The site on this DUF7344 domain-containing protein from Haloarculaceae poses a problem of mixed chemistry. Its largely helical surface carries arginines and lysines among polar side chains and small hydrophobic patches. A binder has to cover that surface while making up for the water it displaces from charged and polar groups. Everything said here about structures and binding comes from computational prediction, not measurement.

Target sequence: MERDDEGLTEDRIFTLLSMGRRRELLRAVDRLGGEATVGDVTNEIVTGEHGTDAGARARKTVYVSLHQTHLPRLVESGALVHDVHEKTVHLTERGDVLLAYLRFDPTAERAGLLSRVLRPGGRNRAK

The starting design is a 93-residue minibinder: MELEDLPYYSPEASEIYREAYEEGDDELLEEFVEEAIDDYIQEFAGDSYDKDQAIRYVFNVFKRGAERGEDLSEELRREIRAIAEDILRRRRR

Modelled complex:
Amino acid sequence: MERDDEGLTEDRIFTLLSMGRRRELLRAVDRLGGEATVGDVTNEIVTGEHGTDAGARARKTVYVSLHQTHLPRLVESGALVHDVHEKTVHLTERGDVLLAYLRFDPTAERAGLLSRVLRPGGRNRAK
Amino acid sequence: MELEDLPYYSPEASEIYREAYEEGDDELLEEFVEEAIDDYIQEFAGDSYDKDQAIRYVFNVFKRGAERGEDLSEELRREIRAIAEDILRRRRR
Repeated sequence: MERDDEGLTEDRIFTLLSMGRRRELLRAVDRLGGEATVGDVTNEIVTGEHGTDAGARARKTVYVSLHQTHLPRLVESGALVHDVHEKTVHLTERGDVLLAYLRFDPTAERAGLLSRVLRPGGRNRAK
Repeated sequence: MELEDLPYYSPEASEIYREAYEEGDDELLEEFVEEAIDDYIQEFAGDSYDKDQAIRYVFNVFKRGAERGEDLSEELRREIRAIAEDILRRRRR
């Protein structure tokens, strides 16, 4: 008997992570300690996307987009818990899995460094 | 007001997009529509998509955010459709 909170497939992980704002949402919650108000998360994303000079329009755009699509998708996946009443989001263990994917960088010189860190004493990846 | 397909809503977010429409802030409304289209393409369409399905998805996203659970007014639907059709046409699909 399967439930909606069944584990994440690799295909689902990459689909969830394909959108830049969704990646920034996960990073923002993590930077804020794994639990934060949606308002604070919005401010973090705005700062990351537009710098500290972003105005009220940028904040409105991000705030609405989080509620329209990004939070629903991450909540549906089990990566976040959204308390609609308290207006907070909480990072879950599945959310940590998604964040681990974001921290891995397989590109060229930096991927080689990361491969040595991720597999100390073992084989190093060529890249 | 019910957001049952994704039972998830924010009165504040709904108020923001309704105010954008009522104030004639077409640029802000376009950003909201474009975000919904991006979500549709990434979640369902992949390399190709059906324009009518994309527009229907946008309507559902906007209804999901509505404070009272009411369907969108005909005026708002026409505005959203016009914006969505323009965005999709510019993306050359």

The binder's first helix lies against target K60, Y63, V64 and H67, while its second runs from target R57 past T61 and S65 to M19, R22 and R73. Its third helix and nearby loops add further contacts. Each design below is made from, and compared with, the working design, meaning the best one found up to that point.

## Design 1: Y8I/E35V

In the Y8I/E35V variant, the predicted interaction with the target is greatly weakened. In the starting design, binder Y8 rests against target L71, P72 and H82, and binder E35 forms a salt bridge with target R21 and a hydrogen bond with H70. Neither new side chain can make polar bonds, but the variant cannot be placed reliably, so the cause remains uncertain.

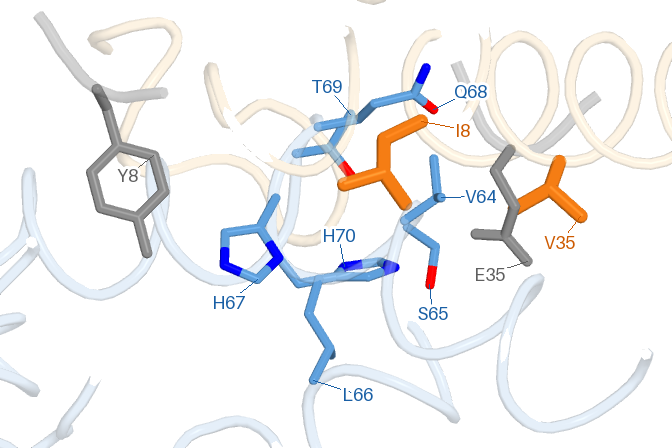
Y8I/E35V laid onto the earlier pose near target V64 to H70, with old side chains gray, new ones orange and target residues blue. The close-ups each come from a single predicted structure, whose polar contacts are dashed; the text counts only contacts that most of the models share.

## Design 2: E12K/E43Q

The binder with E12K/E43Q is predicted to underperform the working design by a wide margin, and no dependable binding geometry emerges. Binder E12 originally pairs with target K87, and binder E43 with target R12 and R22. Reversing one charge and neutralizing the other plausibly removes attraction at both places.

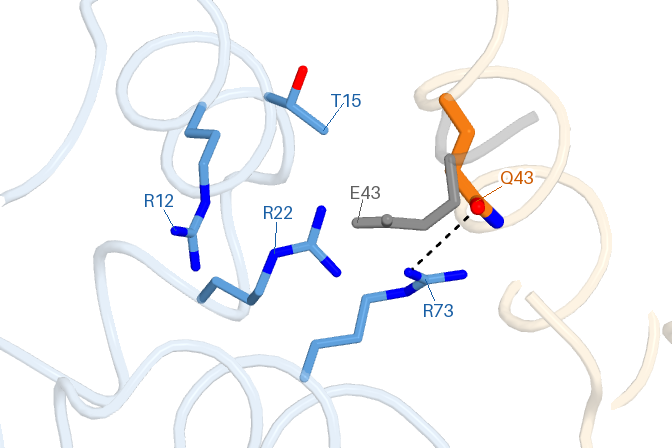
E43Q beside target R12, T15, R22 and R73.

## Design 3: E12S/E43I/F62L

Relative to the working design, E12S/E43I/F62L makes the modelled interaction much weaker. The same glutamates lose their charge, this time with no positive charge added, while binder F62 only grazes target Q68 to begin with. The lost acids are the likelier cause, though the variant's placement is too uncertain to show new contacts.

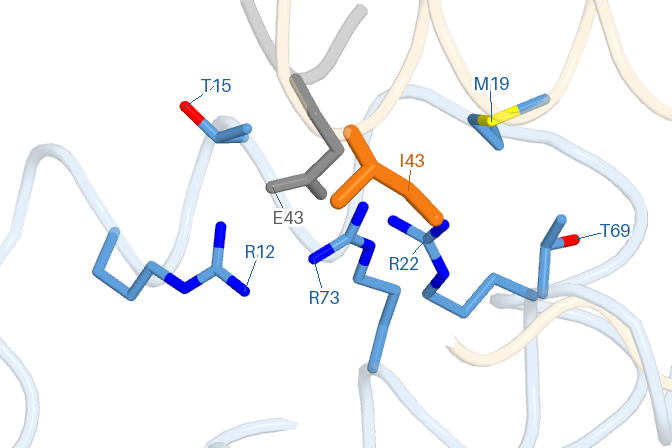
E43I laid onto the earlier pose, near target R12, M19, R22 and R73.

## Design 4: I16V/F32M/D39T

For I16V/F32M/D39T, the model reports improved binding. In the first helix, V16 keeps contact with target K60 and V64 and adds Y63. In the second, M32 stays on target V64 and its backbone hydrogen-bonds to Q68. Binder T39 gives up the aspartate's salt bridges to target R22 and R73 and packs against M19 as well as T69.

Smaller or more flexible side chains may let the helices seat better, but no single mutation can take the credit. All three are carried forward in the new working design, where binder E12 lies against target Y63 and H67, binder E43 pairs with target R22 and R73, and binder Y57 moves from target R73 to T69.

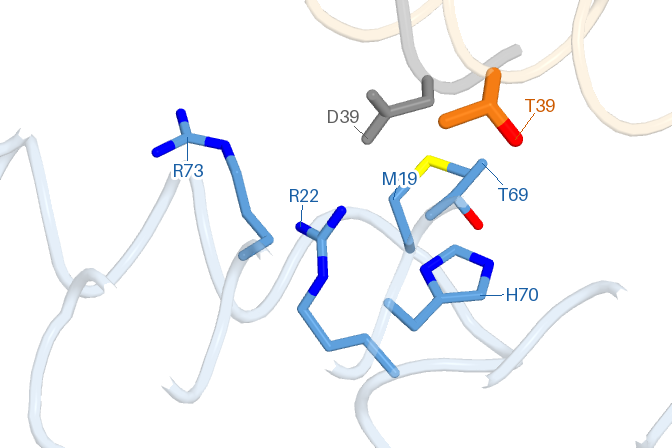
D39T among target M19, R22, T69, H70 and R73.

## Design 5: Y9P/E12P

Y9P/E12P likely disfavors complex formation, and strongly. In the binder's loop, P9 gains a contact with target Q68, but P12 leaves target Y63 and H67 for V84. Proline restricts the backbone and lacks an amide hydrogen, so the pair may reshape the entry to the first helix. Consistent with this, binder Y8 loses target P72.

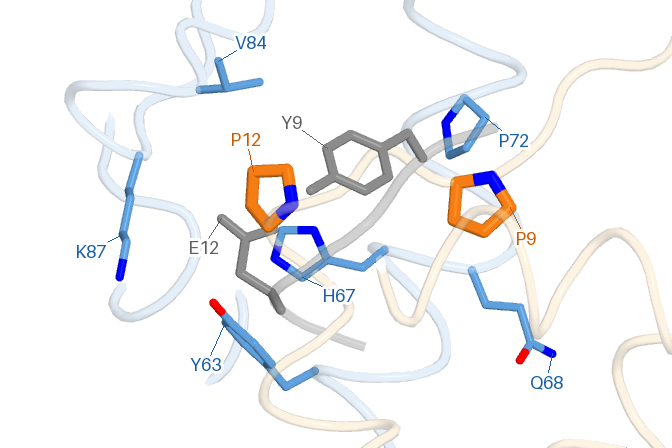
Y9P/E12P with target Y63, H67, Q68, P72 and V84.

## Design 6: E12N/E43N

E12N/E43N sharply weakens predicted binding and leaves the binder without a trustworthy position. Asparagine is polar, but shorter than glutamate and neutral. It may fall short of target Y63 and H67 from position 12, and it cannot replace the salt bridges from position 43 to target R22 and R73.

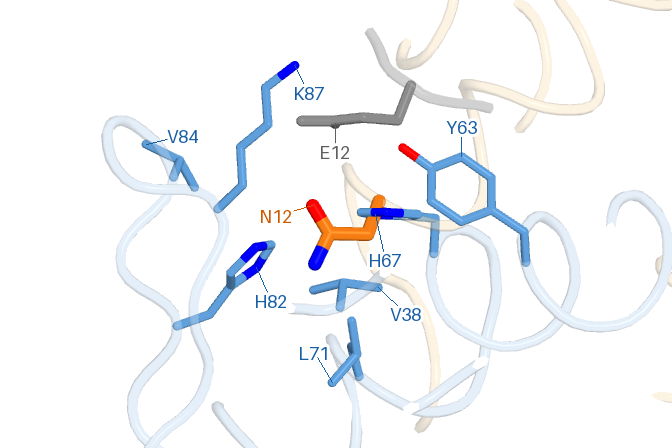
E12N laid onto the earlier pose, near target Y63, H67 and K87.

## Design 7: Y8R/E12R/E31M

In the Y8R/E12R/E31M variant, the computed interaction is much weakened, and the binder shifts. Its R8 loses the tyrosine's contact with target P72, and its M31 stays on target R57 without the hydrogen bond to T61. Binder R12 still touches target H67 but brings positive charge close to K87, so repulsion may add to these losses.

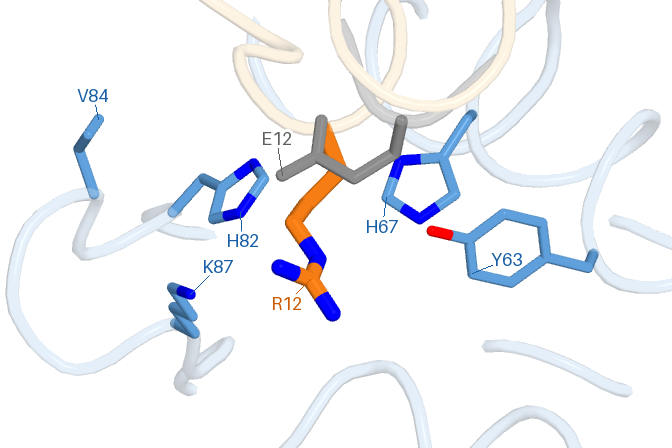
E12R beside target Y63, H67 and K87.

## Design 8: E27R/E31N

The binder with E27R/E31N is predicted to fall far behind the working design. Both of these second-helix glutamates lie against target R57. Binder R27 keeps the contact but cannot keep the salt bridge, while binder N31 leaves the arginine and touches target T61 without hydrogen bonding. This end of the site appears to prefer acidic partners.

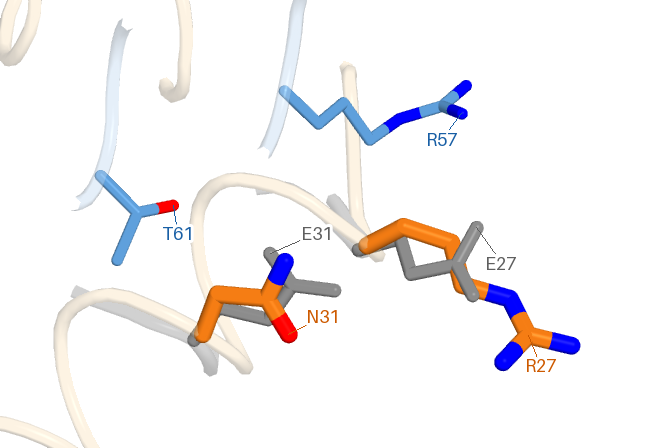
E27R/E31N facing target R57 and T61.

## Design 9: E19I/E27L/E43D

Relative to the working design, E19I/E27L/E43D makes the predicted interaction weaker. Binder I19 gains packing against target K60, and binder D43 retains the salt bridges to target R22 and R73. However, binder L27 cannot pair with the charge of target R57, and binder Y17 loses a hydrogen bond to target Q68. The added contacts apparently fail to offset such losses.

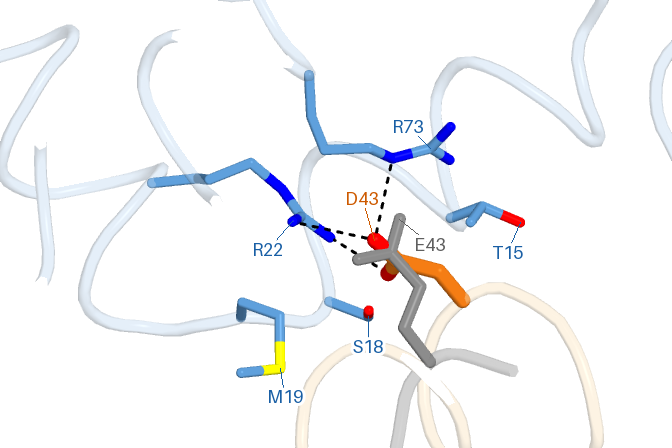
E43D with target T15, M19, R22 and R73.

## Design 10: D5E/F44A

For D5E/F44A, the prediction is improved binding. Binder position 5, in a loop, has no lasting target contact before or after, and F44, in the second helix, only brushes target R73 before it is trimmed. Neighboring E43 gains packing against target M19, perhaps because removing the ring gives it room, but the contacts do not clearly explain the gain. Both mutations join the working design.

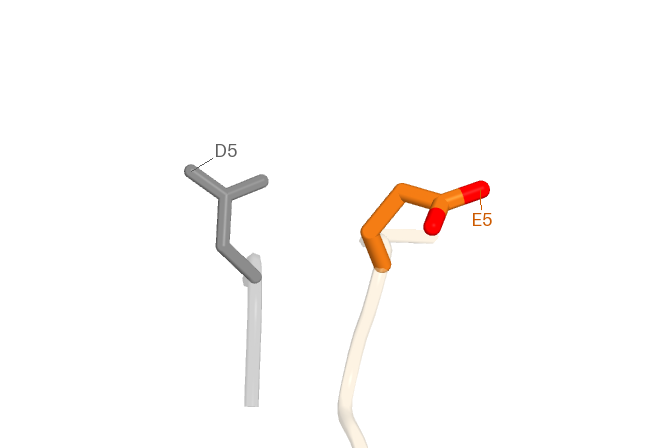
D5E with the old binder laid onto the new pose and no target residue close enough to draw.

## Design 11: V16I/A36V

V16I/A36V is expected to disfavor complex formation heavily. Restoring isoleucine at binder position 16 loses target Y63, while binder V36 still meets target Q68. The binder moves, and its E12 and E43 lose target H67 and M19 respectively. Even modest added bulk may be too much where the helices sit close, though either mutation could be responsible.

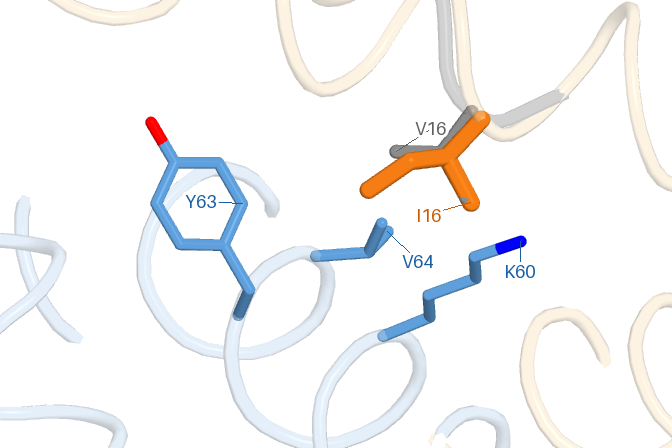
V16I against target K60, Y63 and V64.

## Design 12: E27Y/L28R/E43N

E27Y/L28R/E43N greatly weakens modelled binding, and no reliable complex is found. The mutations remove the acids paired with target R57, R22 and R73, and put a positive charge where binder L28 lay against target R57 and K60. Binder E12 is intact here, so that glutamate does not seem sufficient to hold the interface together.

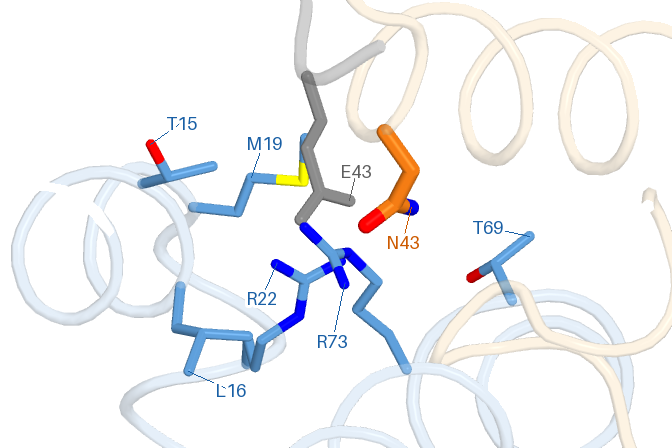
E43N laid onto the earlier pose, near target T15, M19, R22 and R73.

## Design 13: E12T/E35D

In the E12T/E35D variant, the predicted interaction is severely weakened. Binder T12 only skims target Y63 and K87, and the binder settles in a different position. Its D35 hydrogen-bonds to target S65 and Q68 but lacks the salt bridge to R21. Both side chains are shorter than glutamate, suggesting that reach matters.

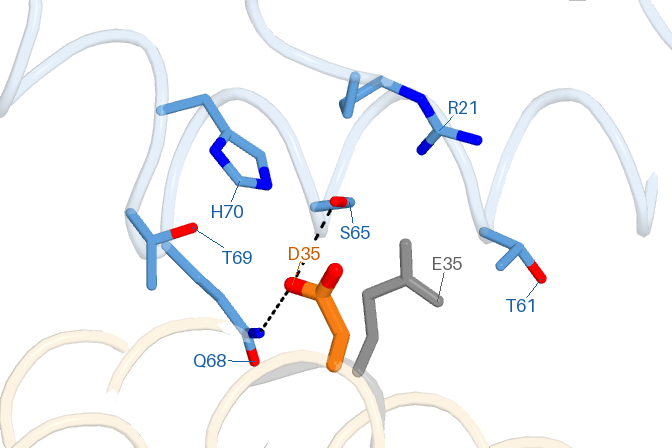
E35D among target R21, T61, S65 and Q68.

## Design 14: E27W/V61S

The binder with E27W/V61S is computed to underperform the working design. In a binder loop, S61 keeps contact with target Q68 and adds a hydrogen bond to it. Binder W27, despite its size, hardly meets target R57, and the salt bridge there is gone. That loss may outweigh the new bond.

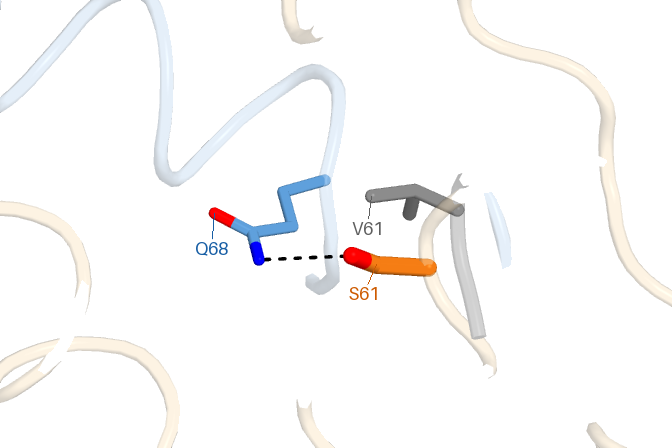
V61S beside target Q68, with the old binder laid onto the new pose.

## Design 15: E35D/S73A

Relative to the working design, E35D/S73A makes the modelled interaction weaker. Binder position 73 has no persistent target contact, which points toward E35D. This time D35 keeps the salt bridge with target R21, but its packing moves from target S65 to T61, and binder E31 loses its hydrogen bond to that threonine. The shorter acid may reach its partner at a cost to nearby contacts.

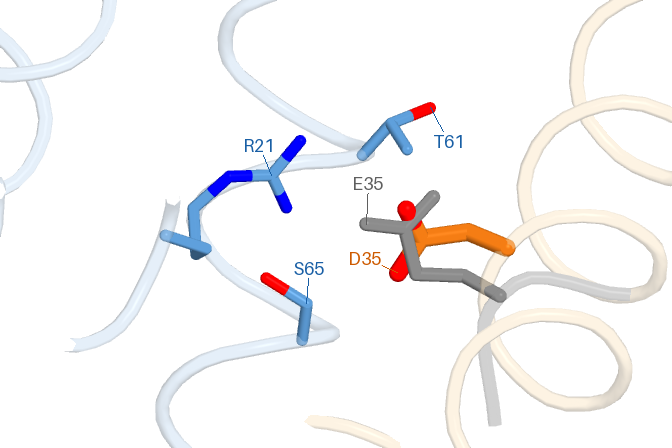
E35D with target R21, T61 and S65.

## Design 16: E19K/E35M/Y57F

For E19K/E35M/Y57F, the model reports greatly impaired binding. Binder M35 lies against target T61 and S65 but cannot form a salt bridge with R21, and binder F57, lacking the hydroxyl, scarcely reaches target T69. Binder K19 makes no regular contact, though its charge may reduce attraction to this basic surface.

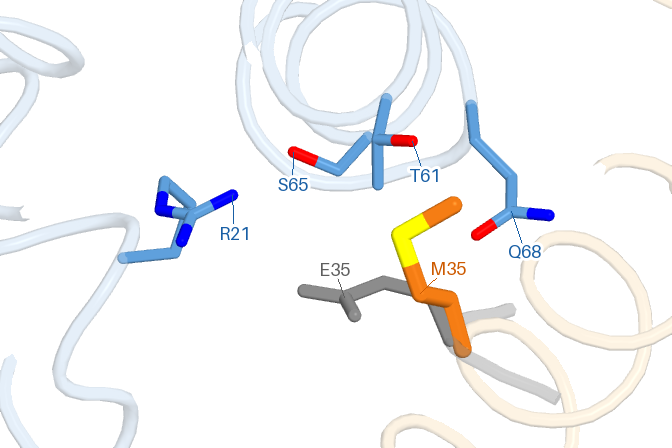
E35M near target R21, T61, S65 and Q68.

## Design 17: Y8W/V16Y/D25W

Y8W/V16Y/D25W is predicted to disfavor complex formation strongly. Larger aromatics replace the binder residues facing target P72, the K60, Y63 and V64 patch, and R57. Crowding at position 16 and loss of the salt bridge from binder D25 are plausible causes, but there is no credible placement to check them against.

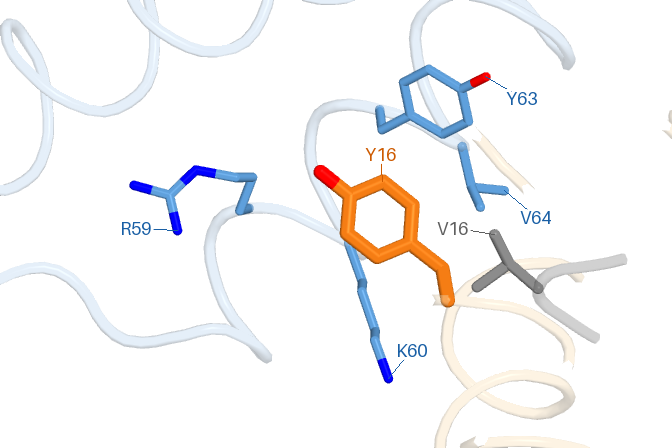
V16Y laid onto the earlier pose, near target R59, K60, Y63 and V64.

## Design 18: A36D/E43D

A36D/E43D weakens predicted binding. Binder D36 gains a hydrogen bond to target Q68, but binder Y17 and the V58 backbone lose theirs, as though the aspartate displaces them. Binder D43 keeps its salt bridges to target R22 and R73, yet loses the glutamate's packing against T15, M19 and R73.

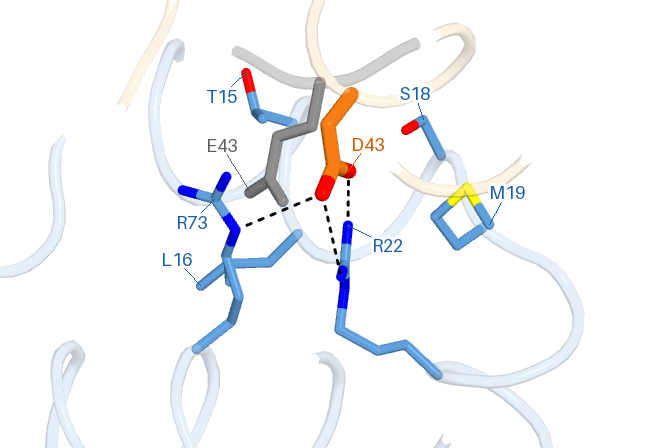
E43D beside target T15, M19, R22 and R73.

## Design 19: E12L/V16F/Y57F

In the E12L/V16F/Y57F variant, the computed interaction is greatly weakened. Binder L12 keeps target H67 but loses Y63, binder F16 trades target K60 for H67, and binder F57 leaves target T69. The larger ring at position 16 may help drive an accompanying shift of the binder, in which its E35 parts from target R21.

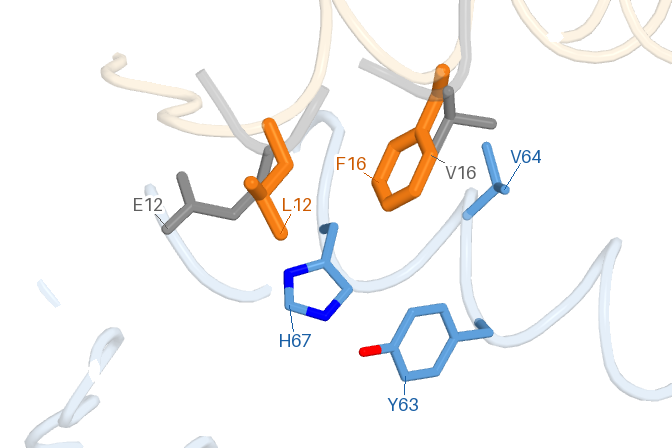
E12L/V16F against target Y63, V64 and H67, with the old binder laid onto the new pose.

## What the target wants from a binder

The best overall is design 10, which carries D5E/I16V/F32M/D39T/F44A. It is predicted to bind far better than the starting design, with a confidently modelled interface.

Final sequence: MELEELPYYSPEASEVYREAYEEGDDELLEEMVEEAIDTYIQEAAGDSYDKDQAIRYVFNVFKRGAERGEDLSEELRREIRAIAEDILRRRRR

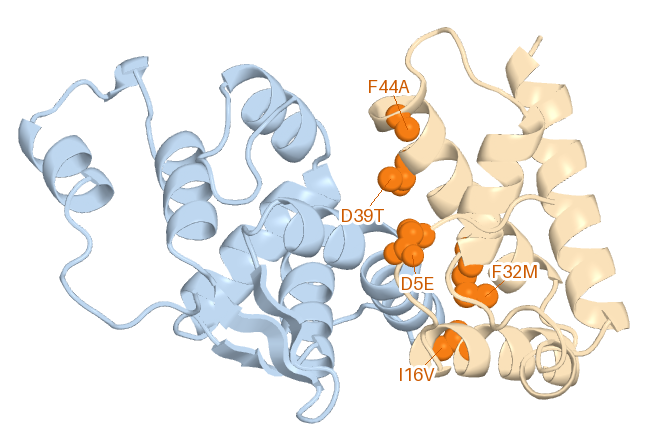
The final complex, with the target pale blue, the binder pale orange and side chains that differ from the start as orange spheres.

The predictions favor a line of acids matched to the target's arginines: binder D25, E27 and E31 around target R57, binder E35 at target R21, and binder E43 at target R22 and R73. Glutamate is preferred at 35 and 43, probably for both charge and reach. Designs with aspartate at 43 lose less than those with a neutral residue there. Glutamate is also favored at binder position 12, against target Y63 and H67, where every replacement belongs to a much poorer design.

Between these charges, the predictions favor compact or flexible side chains: binder V16 and M32 over target V64, binder A36 at target Q68, and binder T39 against target M19 and T69. Binder Y8, Y17, L28, Y57 and V61 complete the packing, with Y17 also hydrogen-bonding to target Q68, and position 44 needs no aromatic ring.

They disfavor positive charge facing target R57 or K87, extra bulk at binder positions 16 and 36, prolines at the entry to the first helix, and new hydrogen bonds that cost existing ones. Because every design changes several residues together, each of these preferences is an inference from combined mutations.